Fitting a minibinder to a nucleotidyltransferase substrate binding protein

How do you cover a helical surface where greasy side chains lie right beside charged ones? A binder has to displace water from the first kind without stranding the second. That is the problem posed by our target, a Bacteroidota nucleotidyltransferase substrate binding protein of the TIGR01987 family. All structures and binding effects here are computed, not measured.

Here is the target: MDTRWIQRFNNLNKAISSLSVSLLEDTSNNITLRAGVIQFFEMTFVLAWKTLKDYLNEIGYDEVNSPRSAIKKAFEIGIVDDGHLWLKALEDRNLTAHTYEEETAIEVERLIRESYYPMVLELQKKLEQVRNAEGV

And here is the starting minibinder, 89 residues long: SNIVTISDEQLEELAQAILELEGQLRQAFLNNDDSDDVFEGFLELLERLFELARIAGNDGIVDEDEVRRTLGDTRAFNARVEAEQAAAQ

A model of the two together, with the target as the first chain:
Amino acid sequence: MDTRWIQRFNNLNKAISSLSVSLLEDTSNNITLRAGVIQFFEMTFVLAWKTLKDYLNEIGYDEVNSPRSAIKKAFEIGIVDDGHLWLKALEDRNLTAHTYEEETAIEVERLIRESYYPMVLELQKKLEQVRNAEGV
Amino acid sequence: SNIVTISDEQLEELAQAILELEGQLRQAFLNNDDSDDVFEGFLELLERLFELARIAGNDGIVDEDEVRRTLGDTRAFNARVEAEQAAAQ
């Protein structure tokens, strides 16, 4: 039986897979595909910080209960290497939530492709190592 | 199935559905309503909407029955999630 953070990690892996497939598309002439890529990243980002929260709670950090606190604690204990990039992703996610503007969406998608997608892949690798250490 | 050339209106409907789904996802997570069923529903609908947009963009066509079904399922899902959140008040 999987623990709570492992169950959430399984869903994170599904979201990362869908994001990965969506990134194969050229969105430059298709506003709907761009919106989809951004939405797949939104799902991935929320599941990432909630997986971090569940893991941190499991290992004794019960006070972690927000995206910012999860990111900060994960950086402090070495689960993520670039806390600034994670906090920037949190900020950019909030920008698209208030209004959908095409110029903003283009820039957010560029950041997803160049920075945030590699960032979530790094977290996925780290959490897989943690899971394997627990299950082996 | 009913394969047709996609119209500008259908493209806008698909984009609007993705944006509406994003708003619902954000509200569900703000309320800590992130059960596996809610997540699976969001992911399934987003994947269906994205696939329709991909085929439309690559081939210029769409299965009209699948568009209607996916848009209807998205609206029903969003209404269900909204009703569940109102009842939890």

The binder meets the target with two helices and the loop between them. Each round makes substitutions in the current lead, the best design so far.

We begin on the first helix with L19N and L25I, where the leucines rest on target Y100 and M43, respectively. The result is predicted to bind about as tightly as the start, which we keep. N19 has no steady contact while I25 still reaches M43, suggesting that the Y100 contact is dispensable.

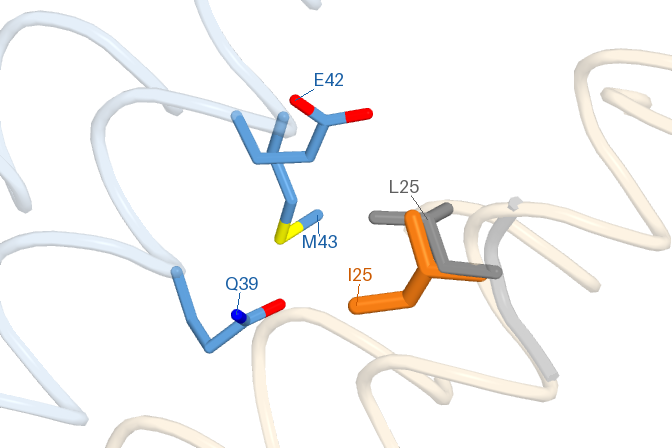
L25I is shown near target Q39, E42 and M43, with the old side chain gray, the new one orange and target residues blue. Dashes in these pictures mark polar contacts in a single prediction; only those that persist from model to model count as bonds in the text.

Round two makes L46E and E47Q on the second helix. L46 lies against target Q39 and F40, while E47 touches F40 and hydrogen-bonds to S18. Against the current lead, the pair sharply lowers predicted affinity. Q47 preserves its contacts, and E46 even adds target M43. Burying a carboxylate among nonpolar groups is the likely cost, although the substitutions are not tested separately.

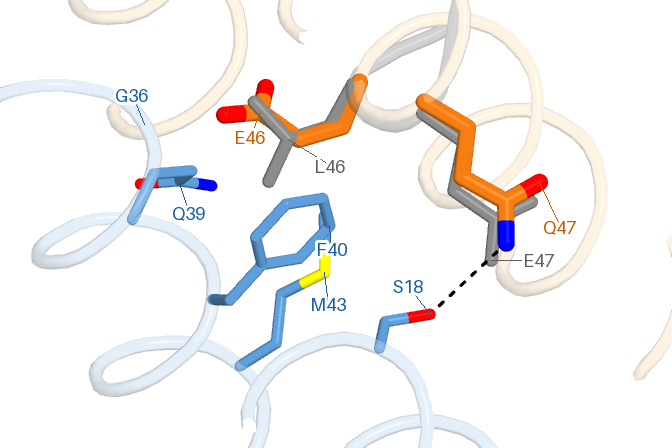
L46E and E47Q are shown with target S18, Q39, F40 and M43.

Next comes F39H, replacing a second-helix ring that sits among target N11, K14, M43 and L47. The binder is expected to bind far less tightly. Histidine keeps M43 and L47 and reaches K50, but gives up N11 and K14. A smaller, more polar ring probably fills this space poorly.

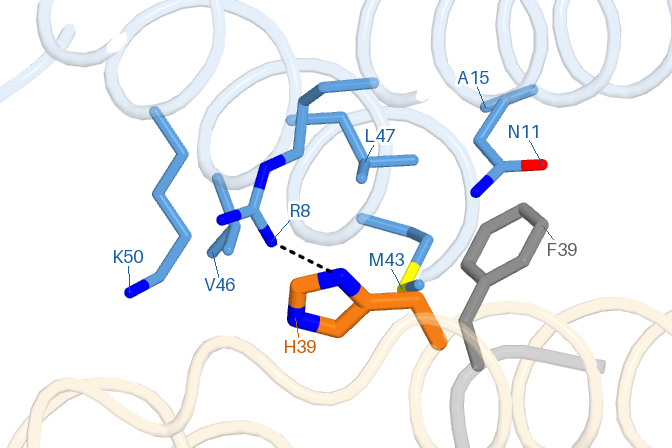
F39H is shown with target N11, M43, L47 and K50.

Round four combines E22H and D59N. Binder E22, on the first helix, touches target Q39 and sits near the like charge of E42; D59, on the second, has no stable partner. The pair favors binding in the model and becomes the current lead. H22 hydrogen-bonds to E42 and makes a backbone hydrogen bond with Q39, while N59 stays unengaged. Relief of charge repulsion is plausible, though we cannot divide the credit.

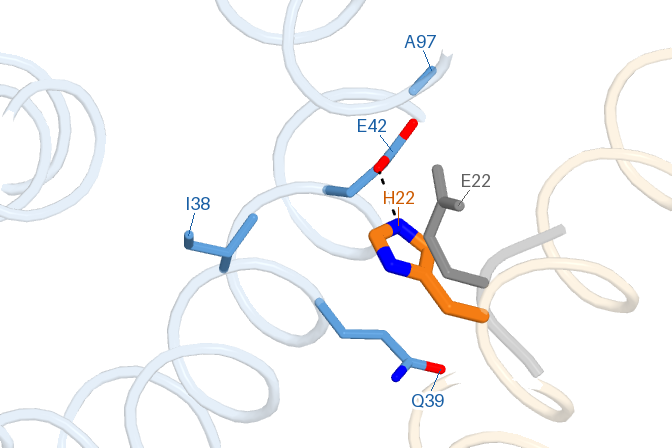
E22H is shown with target Q39 and E42.

Now take I18T and F50E. Binder I18 contacts target A35 and Q39, and F50, on the second helix, nestles among target S22, E25, L33, G36, V37 and F40. This is predicted to be a much looser binder than the current lead. No reliable bound arrangement emerges, so we can only suspect that a charge is unwelcome in that largely nonpolar hollow.

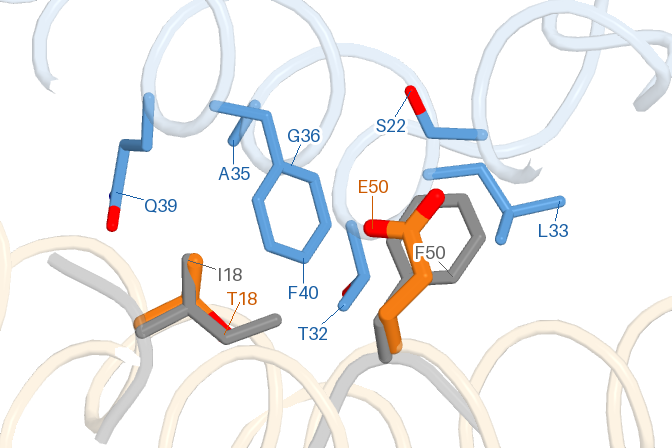
F50E and I18T are shown with target L33, A35, G36 and F40.

Round six tries L25V and L43I. Both leucines touch target M43, and binder L43, on the second helix, also meets K14 and F40. Relative to the current lead, computed affinity falls. V25 only grazes M43, and I43 shifts to S18 and F40. Side chains that branch near the backbone may lack leucine's reach.

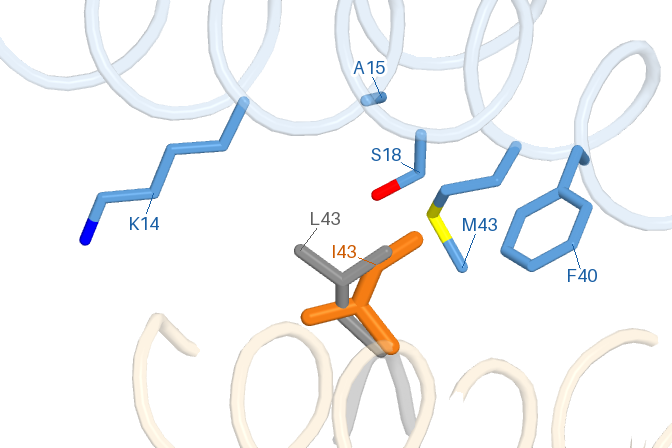
L43I is shown with target K14, S18, F40 and M43.

F42V replaces a second-helix ring that only brushes target M43. With it, the binder is expected to hold less tightly. Valine settles against M43, but the salt bridge from binder E40 to target K14 disappears. That loss may matter, though another bridge forms elsewhere and the contacts give no clear explanation.

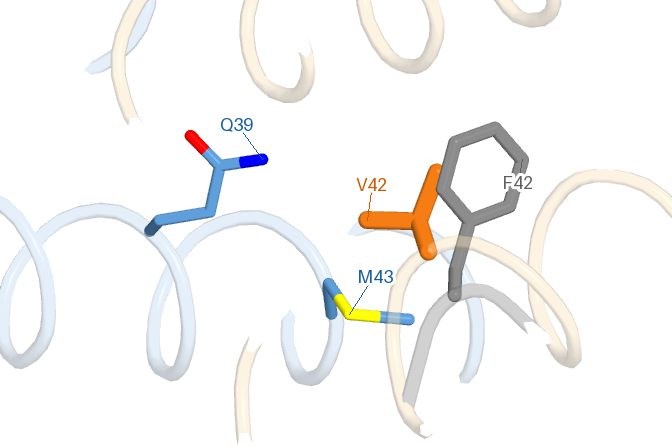
F42V is shown with target Q39 and M43.

Round eight pairs F29E with F42L. F29, on the first helix, leans on target V46, and F42 skims M43. The pair is roughly binding-neutral in the model and is not kept. E29 retains V46, hydrogen-bonds to target W49 and forms a salt bridge with R93, while L42 remains marginal. The new polar partners may just repay the cost of taking glutamate out of water.

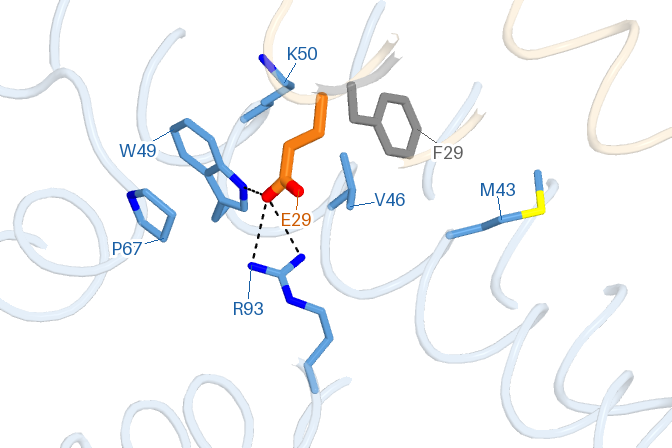
F29E is shown with target V46, W49, K50 and R93.

Now we evaluate L43V alone, at the leucine touching target K14, F40 and M43. The prediction is a far looser binder than the current lead. Valine keeps only M43, so it seems too short to span this patch.

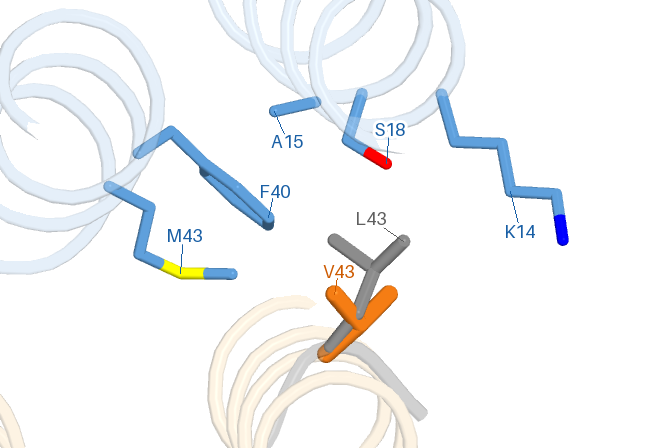
L43V is shown with target K14, F40 and M43.

Round ten introduces L25H and L46K, where L25 meets target M43 and L46 meets Q39 and F40. Predicted affinity drops far below that of the current lead, and the binder cannot be placed with confidence. Both charges have now fared badly at binder position 46, each alongside another substitution, which suggests a need for hydrocarbon there.

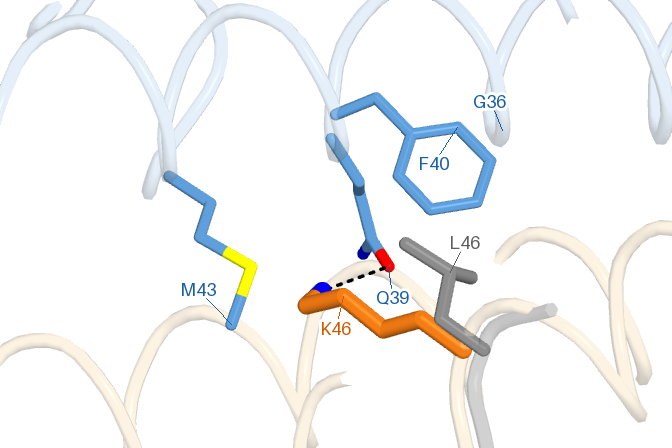
L46K is shown with target Q39, F40 and M43.

Next are D33L and R54K. Binder D33, in the loop, has no lasting contact, and R54, on the second helix, lies against target E25. With both, the binder is expected to bind more tightly, and this becomes the current lead. The new leucine covers target V46 and K50 and makes a backbone hydrogen bond to R8. K54 forms a salt bridge with E25 and touches the target's own L33. Added burial, charge pairing or both could be responsible.

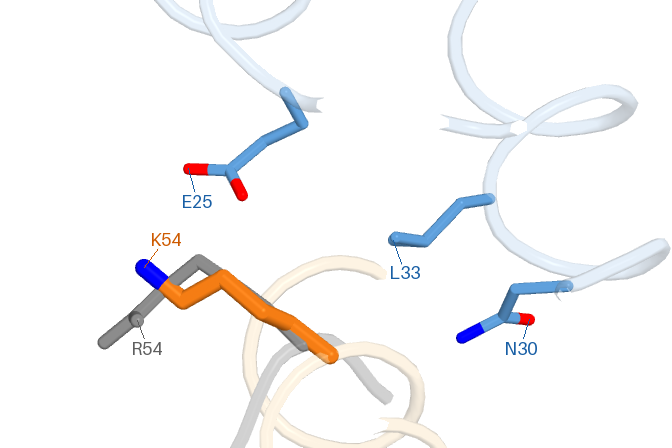
R54K is shown with target E25, N30 and L33.

Round twelve makes F39R and L46H, replacing the ring among target N11, K14, M43 and L47 and the leucine on Q39 and F40. Applied to the current lead, they strongly disfavor modelled binding. There is no trustworthy complex to inspect, but polar groups at two nonpolar contacts are a likely cause.

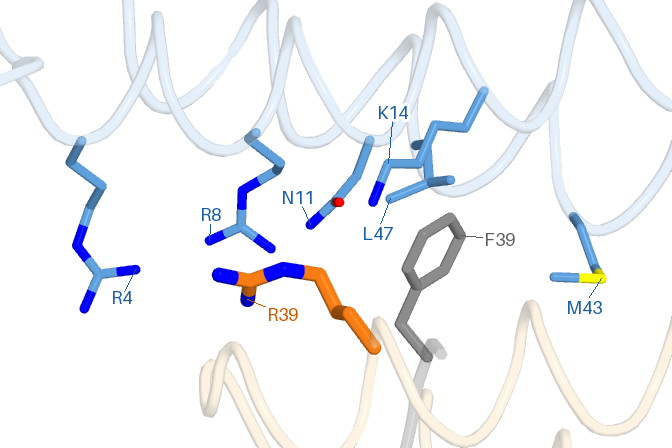
F39R is shown with target N11, K14, M43 and L47.

Then come L19M and F39Q. Binder L19 now rests on target T32, and F39 sits as before. The result is predicted to be a looser binder than the current lead. M19 adds target A35 and Y100, but Q39 of the binder scarcely reaches M43 and L47. Losing the ring probably outweighs whatever methionine adds.

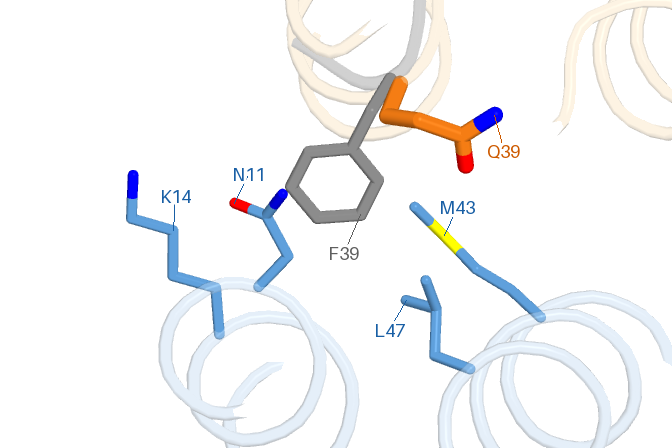
F39Q is shown with target N11, K14, M43 and L47.

Round fourteen tests F50N alone, in the hollow lined by target S22, E25, L33, G36, V37 and F40. Compared with the current lead, computed affinity falls steeply. Asparagine touches only F40. Since it is neutral, the trouble at this position appears to go beyond charge to the loss of nonpolar bulk.

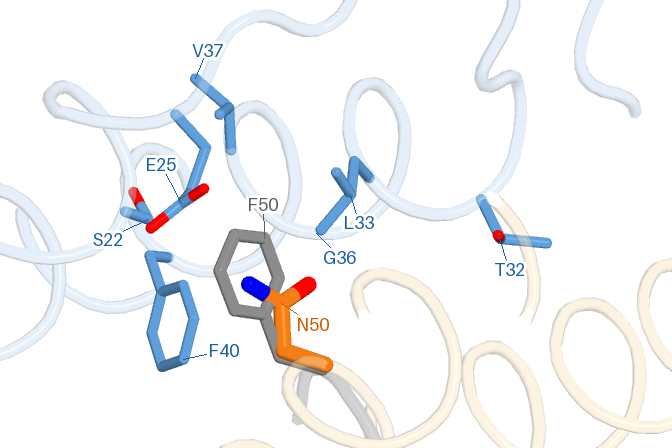
F50N is shown with target S22, L33, V37 and F40.

F42V now returns in a different background, where F42 presses on target Q39 and M43. The binder is expected to bind more tightly, and it becomes the current lead. V42 keeps M43, while binder L43 regains target K14 and F40. Perhaps removing the ring lets its neighbor settle. In round seven, L43 already had those contacts, so that gain was unavailable.

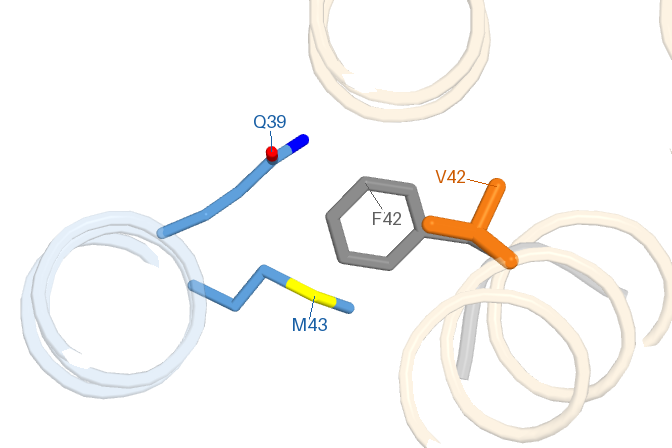
F42V is shown beside target Q39 and M43.

Round sixteen makes H22S, at a histidine that now touches target A35 and hydrogen-bonds to Q39. The substitution is predicted to be about binding-neutral and is not kept. Serine retains only the backbone hydrogen bond to Q39. This suggests that any benefit at binder position 22 comes more from removing the acid than from adding histidine.

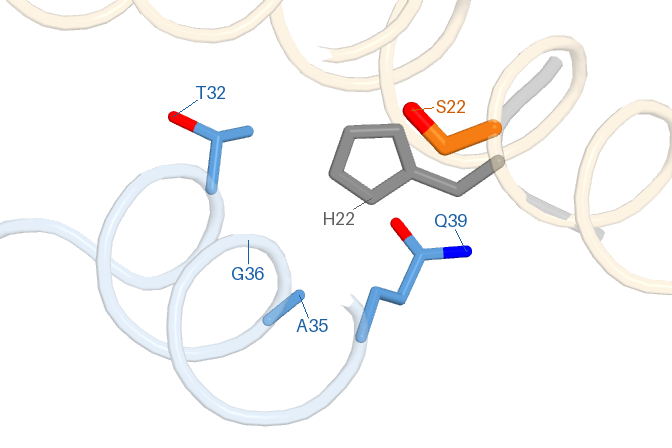
H22S is shown with target A35 and Q39.

The best design, then, comes from round fifteen. It carries E22H, D33L, F42V, R54K and D59N, has a confidently modelled interface, and is predicted to bind far better than the start.

Its sequence is: SNIVTISDEQLEELAQAILELHGQLRQAFLNNLDSDDVFEGVLELLERLFELAKIAGNNGIVDEDEVRRTLGDTRAFNARVEAEQAAAQ

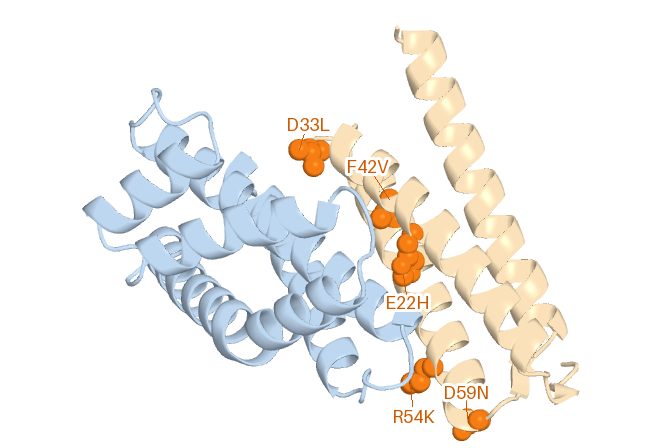
The final complex is shown with the target pale blue, the binder pale orange and side chains that differ from the start as orange spheres.

So what does this target want? The predictions favor a nonpolar ridge on the binder's second helix, with phenylalanines at 39 and 50 and leucines at 43 and 46, covering the surface around target F40 and M43. They disfavor polar or charged replacements along that ridge, and shortening at 43. Valine at binder position 42 helps in one background and hurts in another, so judge it with its neighbors.

Around the ridge, binder positions 19 and 29 appear more forgiving. The predictions lean toward a neutral residue at 22, avoiding an acid beside target E42, and they favor the combination of a loop leucine at 33 over target V46 with a lysine at 54 facing target E25.